# Nanobody mutations at a helical site on a DUF4844 domain-containing protein

Covering a surface that mixes hydrocarbon with polar and charged groups poses a chemical problem: the polar groups lose their water as the nonpolar ones are buried. The helical site on the DUF4844 domain-containing protein from Mucilaginibacter sp. was such a surface.

Target sequence: MKSLFTLMFIAVMTTVCAQEQSTMKVNPDARQKLSQFIQQSKFDGEPNTSFNGLSNPKLKPQLNALLNLAAKDFLATVSMHPTEKKFQDNIKKGLDRFNTYADELDTEDKERICHYFEELMDCVGLQSSNGLLNKWI

Starting nanobody: QVQLVESGGGLVQAGGSLRLSCAASRSVSNILAMGWYRQAPGKQRELVADIFIGGNTVYADSVKGRFTIARDNAKNTAYLQMNSLKPEDTAVYYCNAFVETEDDVFLWGQGTQVTVSS

Structure prediction before any mutation:
Amino acid sequence: MKSLFTLMFIAVMTTVCAQEQSTMKVNPDARQKLSQFIQQSKFDGEPNTSFNGLSNPKLKPQLNALLNLAAKDFLATVSMHPTEKKFQDNIKKGLDRFNTYADELDTEDKERICHYFEELMDCVGLQSSNGLLNKWI
Amino acid sequence: QVQLVESGGGLVQAGGSLRLSCAASRSVSNILAMGWYRQAPGKQRELVADIFIGGNTVYADSVKGRFTIARDNAKNTAYLQMNSLKPEDTAVYYCNAFVETEDDVFLWGQGTQVTVSS
């Protein structure tokens, strides 16, 4: 047997074509809500919840900036053919930015970060993260 | 109509420096975010740096420690200081801004070429 077939497994990952699902209806006031989100103070202790502020308060400026960048990603999607998939991609990208800090975030920190992403979803009217928040926590 | 006026691009040798500027063309009530994205031929547009209201900043990992973003609120202008430039920084740099007006507008500049020769 002398036939050598070199099987080149070219995994062509055609994964990032935004296969447009139907255009999502976005809240009429989404831009104003995203504006308000960027302006609000984040990671403060909250008397009405279990959140007492970040476990490492020195991260507050960096983590605030990452949430504001996620809001800016949402704003870009609002401005161009919005779909649930595009917003869910924004959530994944936004959560991935926090992974650099994973060793400095406790469970309460991660839960609050997920709630901030739920606030972003509410700004635009996105009903589901497609499980991204649960997978990340 | 608010527009972004960009300046500061050009040709520079590796290791050199450039400073980009981006100004809103008229008075706005507030600038919530201002920053730069860049796009090299055949690549997707990527974040370079953003500065948000309150002064918090984000940088792409590839530029941390070399680039600095700052804003002058009195002039409605952001600056990107680019030091230790590499050929890989060659791209069209697009300013963008989120400005609070009556309608809260998201704006892009026309783009500025930065070319870093080896």

All structures and binding changes were computed, not measured, with each outcome reflecting a model's assessment of the predicted interface. Numbering ran sequentially along each chain, without an antibody scheme. Mutated positions belonged to the binder, and their contact partners to the target. Each mutant was built on and compared with the baseline, the best design up to that point.

## F98M

F98 in CDR3, which lay against target S35, I38 and L75, became methionine. The predicted effect was strongly negative, and the model could not place the mutant reliably. In this background, the rigid ring may have provided support that a flexible side chain could not.

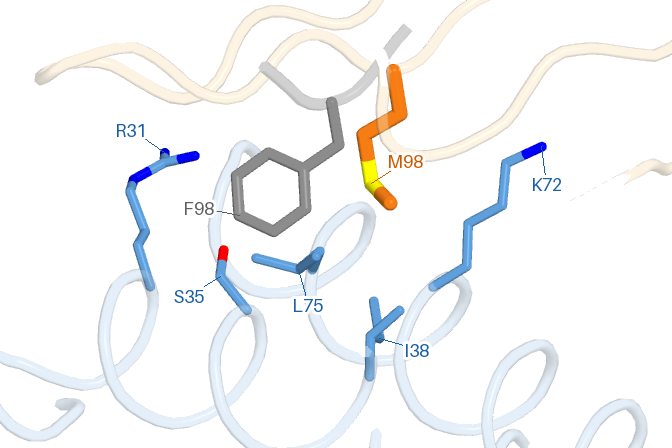
F98M is shown with the old side chain gray, the new one orange, and target R31, S35, I38, K72 and L75 blue. Here and below, any dashes link polar atoms that lie close in one sampled model; the description keeps to bonds found in a majority of the models.

## N96T+D104E

In CDR3, N96 had hydrogen-bonded to target K72, and D104 had touched Q32. Predicted affinity was lower for the double mutant. T96 kept the hydrogen bond and E104 reached R31 and Q32, but binder F106 lost contact with target L75. That loss may have contributed, although neither mutation was isolated.

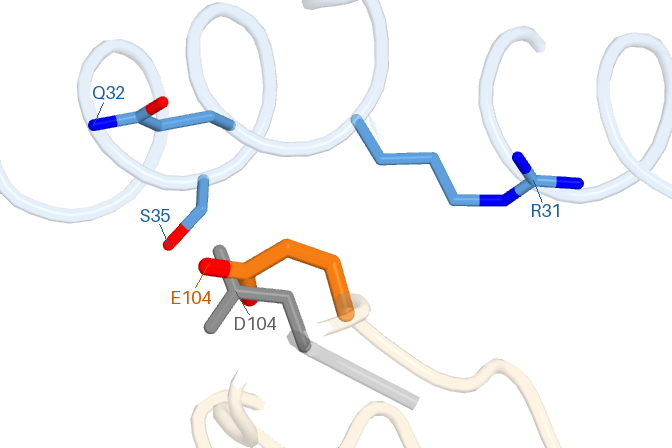
D104E is shown beside target R31, Q32 and S35.

## F52M+I53L

These CDR2 mutations replaced F52, which rested on target N68 and L69, and I53, which grazed I38. The mutant was expected to be a much weaker binder. No dependable complex emerged; loss of the ring's broad packing surface was a plausible cause, though I53L could have contributed.

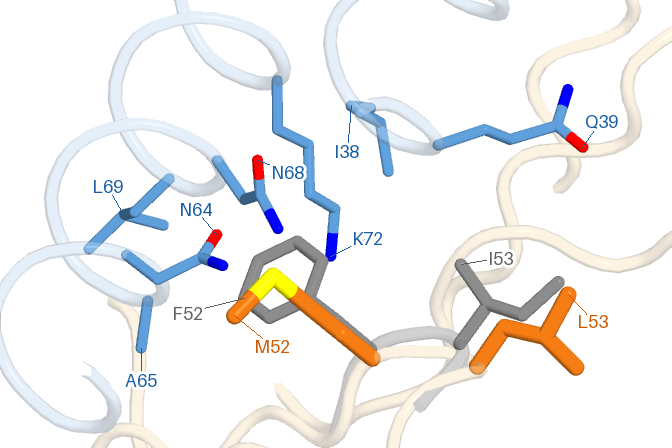
F52M+I53L is overlaid on the baseline pose near target I38, N68 and L69.

## D50Q+V58A

In CDR2, D50 had packed against target K72 and formed a salt bridge with it, while V58 had touched A65 and L69. Predicted affinity was far lower, and the binding orientation was uncertain. Neutralizing the acid, shrinking the nonpolar contact, or both could have been responsible.

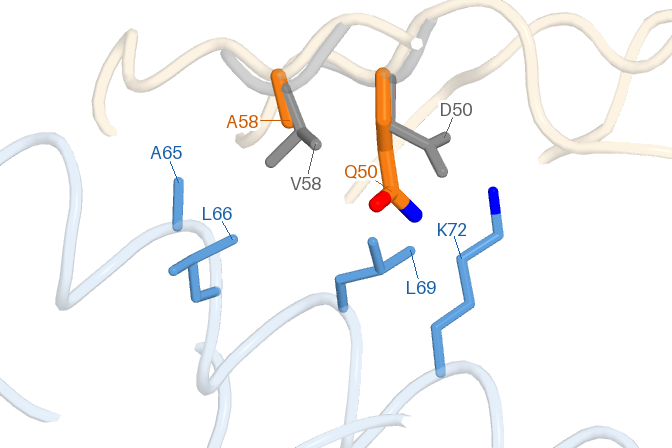
D50Q+V58A is overlaid on the baseline pose with target A65, L66, L69 and K72.

## F52I+N96D

Isoleucine replaced the ring on target N68 and L69, and aspartate replaced the amide bonded to K72. The pair had a large negative predicted effect and yielded no reliable pose. Any attraction between the new acid and the lysine was apparently insufficient to preserve the interface.

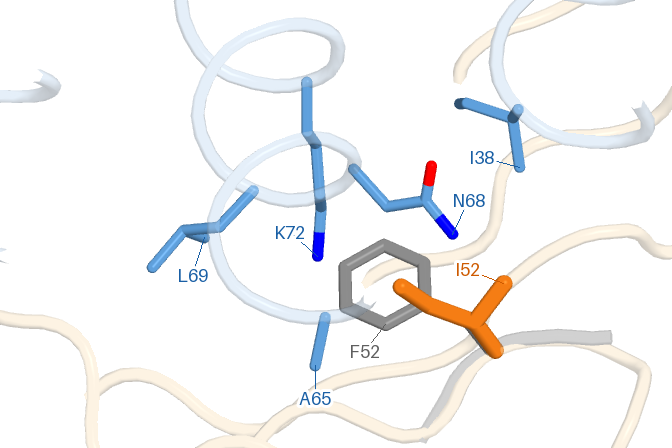
F52I is overlaid on the baseline pose near target A65, N68 and L69.

## L32S

Serine replaced L32 in CDR1, which had leaned on target S35 and Q39. This mutation alone made predicted affinity much lower. The model found no convincing arrangement, suggesting that leucine's nonpolar bulk mattered even against polar neighbours.

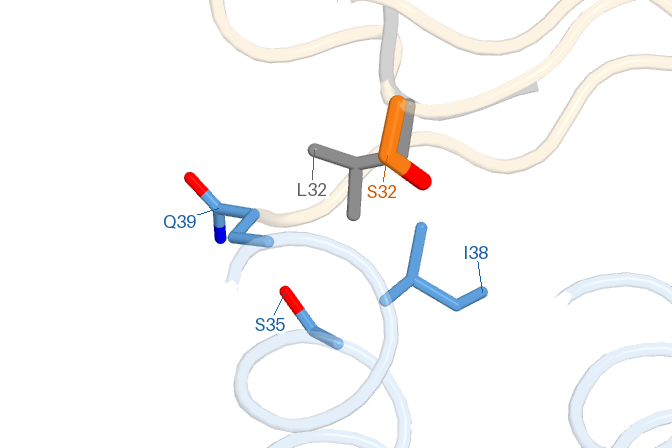
L32S is overlaid on the baseline pose with target S35, I38 and Q39.

## F52L+N96D

F52, packed against target N68 and L69, became leucine, while the K72 partner N96 became aspartate. A far weaker binder was expected, and its placement was unresolved. Methionine, isoleucine and leucine had all fared poorly at position 52, consistent with a preference for a ring, but each came with another mutation.

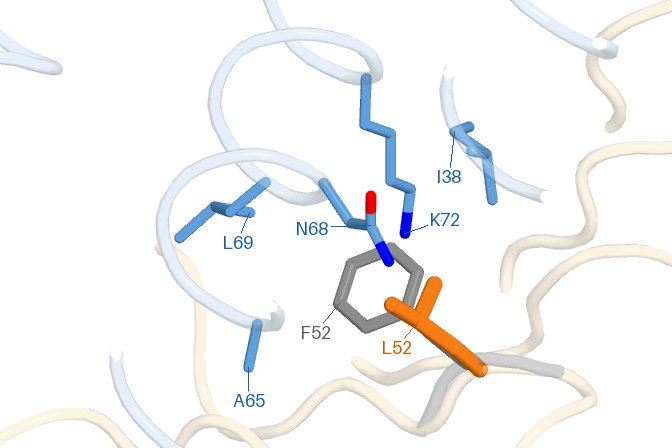
F52L is overlaid on the baseline pose near target A65, N68 and L69.

## A33D+D103G

A33 in CDR1 had touched target K72, and D103 in CDR3 had made a backbone hydrogen bond to R31. The predicted effect was positive, and this mutant replaced the starting design as the baseline.

D33 retained the packing and added a salt bridge to K72, whereas G103 only brushed R31. Binder D50 kept its salt bridge but lost its packing on K72, and binder F98 left target S35 and I38. Better charge pairing probably outweighed these losses, though glycine's contribution could not be separated.

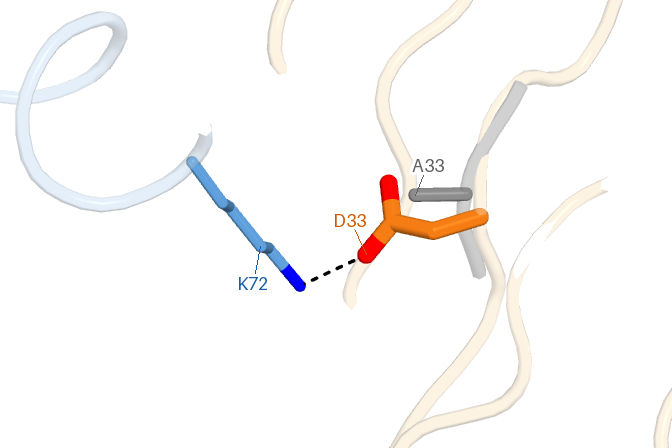
A33D is shown with target K72.

## E100T

Threonine replaced E100 in CDR3, which now lay against target S35. Predicted affinity was higher, so the mutation joined the baseline. T100 scarcely reached S35, and the contacts did not explain the gain. Removing an acid with no positive partner may have reduced the cost of shedding water.

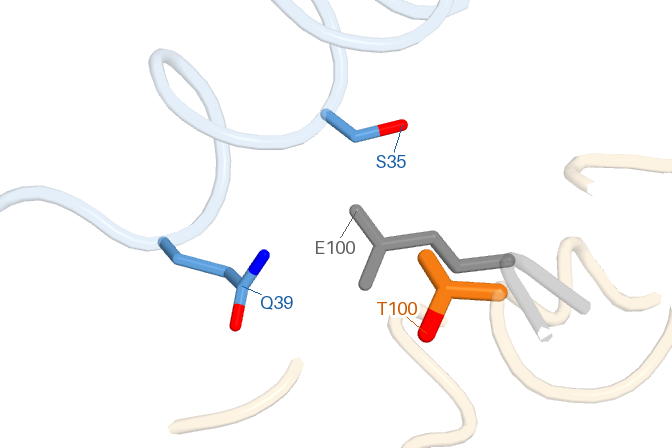
E100T is shown with target S35 and Q39.

## L32G

Glycine removed the L32 side chain, which in this baseline contacted target S35, I38 and Q39. The predicted effect was sharply negative. G32 had no persistent partner, and the nanobody shifted: its framework Y37 met target D73 and A76, and its own Q39 met target M80. Binder F52 lost target N68, while binder N56 and V58 lost A65. As with L32S, the result suggested that leucine anchored the pose.

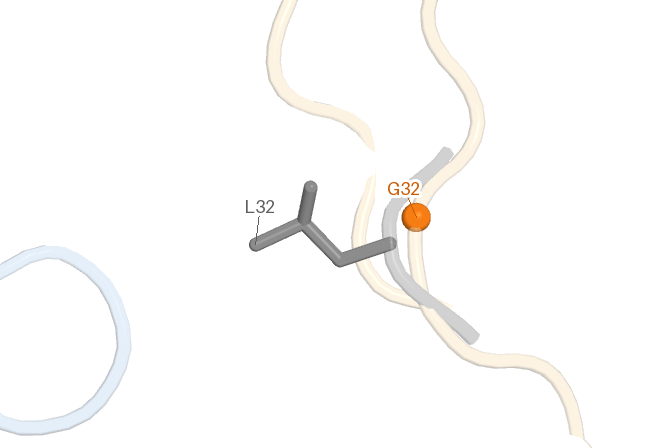
L32G is shown with the old binder overlaid on the new pose and no target residue close enough to draw.

## N30F+D50E

N30 in CDR1 had no consistent target contact, while D50 formed a salt bridge with K72. Mutating both gave much lower predicted affinity and no trustworthy complex. Glutamate preserved the charge, so its extra length may have been unsuitable, although the new phenylalanine could also have disturbed CDR1.

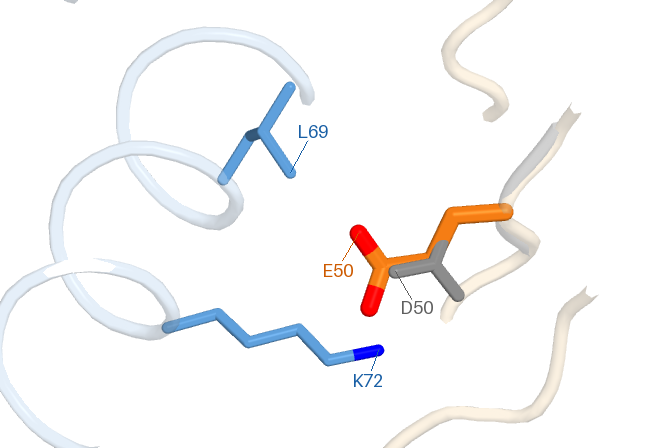
D50E is overlaid on the baseline pose with target L69 and K72.

## V58Y+F98M

V58 had rested on target A65 and L69, and F98 on L75. This mutant was expected to be a stronger binder and became the baseline. Y58 covered L66 and L69, and M98 lay against I38 and K72. Binder V105 gained target R31 and L75, while binder D104 lost R31.

F98M alone had been strongly unfavorable in the starting design, so its effect appeared to depend on context. Tyrosine's wider surface may have compensated for it, or the earlier mutations may have created a setting suited to methionine.

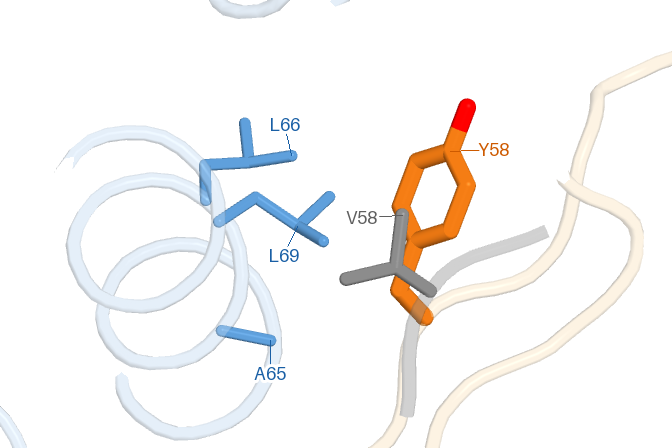
V58Y is shown with target A65, L66 and L69.

## N96T

Threonine replaced N96, the hydrogen-bond partner of target K72, this time alone. Predicted affinity was far lower. The bond survived but the pose moved: binder Y37 engaged target K72 and D73, and binder L32 lost S35, I38 and Q39. The shorter, branched side chain probably satisfied the lysine at the expense of packing elsewhere, as N96T+D104E had also suggested.

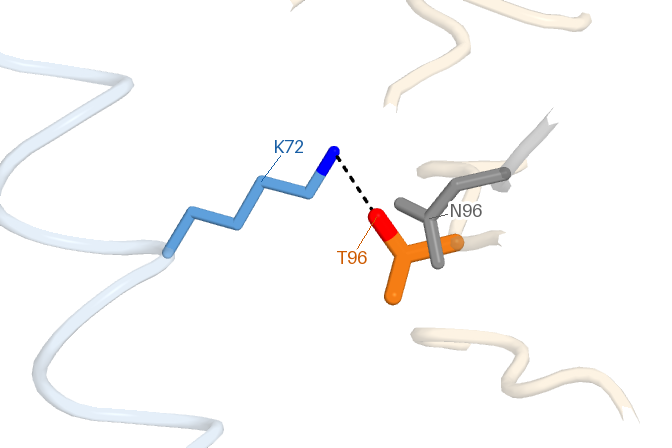
N96T is shown with target K72.

## D33Y+T100Y

Tyrosines replaced D33, which packed and paired with target K72, and T100, which skimmed S35. The predicted effect was heavily negative, with no well-defined binding mode. Losing the salt bridge was a likely cause, though either ring might also have crowded the interface.

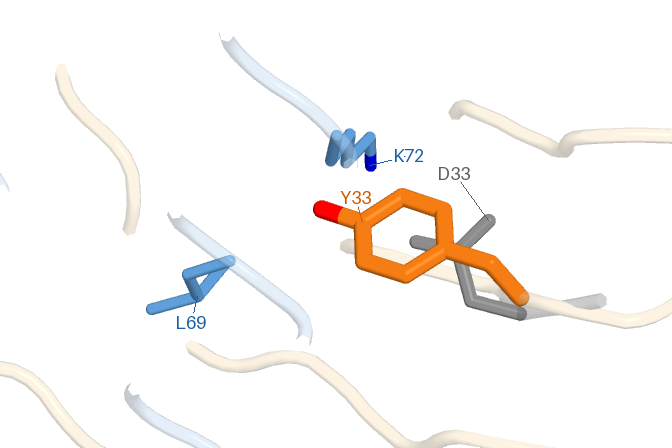
D33Y is overlaid on the baseline pose with target L69 and K72.

## L32F+Y58F

Phenylalanines replaced L32, on target S35, I38 and Q39, and Y58, on L66 and L69. The result was expected to be a much weaker binder. F58 kept its partners, but F32 retained only I38. Binder N56 lost target A65, and binder V105 lost R31 and L75. A poor fit at position 32 seemed likely, although a role for the tyrosine hydroxyl was not excluded.

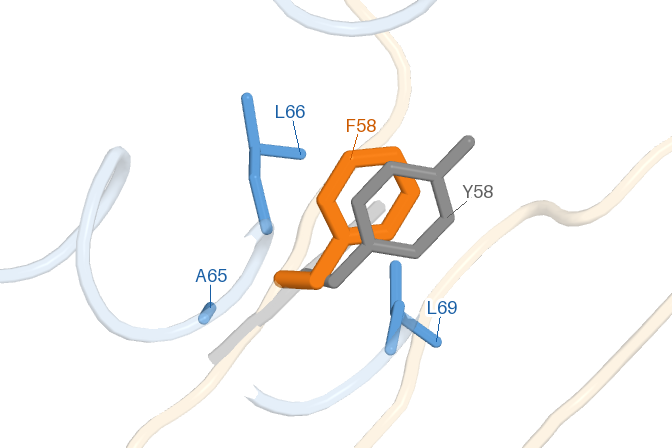
Y58F is shown with target A65, L66 and L69.

## A33D+V58Y+F98M+E100T+D103G

The best design carried these mutations together. It had a confidently modelled interface and far higher predicted affinity than the start.

Final nanobody: QVQLVESGGGLVQAGGSLRLSCAASRSVSNILDMGWYRQAPGKQRELVADIFIGGNTYYADSVKGRFTIARDNAKNTAYLQMNSLKPEDTAVYYCNAMVTTEGDVFLWGQGTQVTVSS

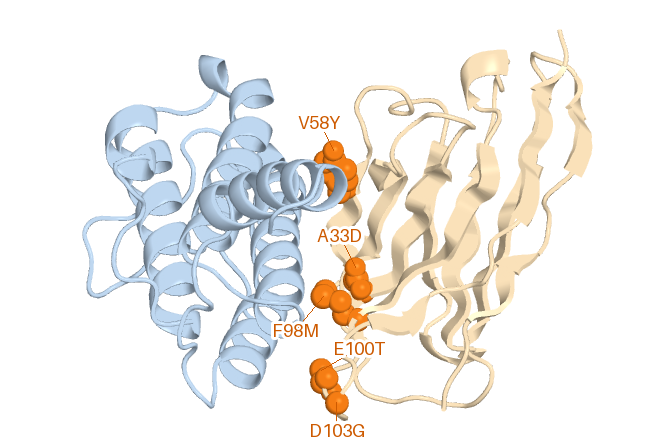
The final complex is shown with the target pale blue, the binder pale orange and the mutated side chains as orange spheres.

The predictions favored a binder that surrounded target K72 with short acids at positions 33 and 50 and hydrogen bonds from N96 and Y37. Around this polar centre they favored close packing: binder L32 on target S35, I38 and Q39; binder L47 and aromatic F52 and Y58 around target L69; binder M98 on target I38; and binder V105 and F106 on target L75. Small neutral residues suited positions 100 and 103.

The clearest changes to avoid were shrinking L32 and placing threonine at 96. Paired mutations also argued against a ring at 32 or 33, a nonaromatic residue at 52, and a longer or neutral residue at 50. Methionine at 98 was favored only alongside the other retained mutations. Overall, the predictions favored side chains that satisfied the target's lysine while keeping the surrounding packing in place.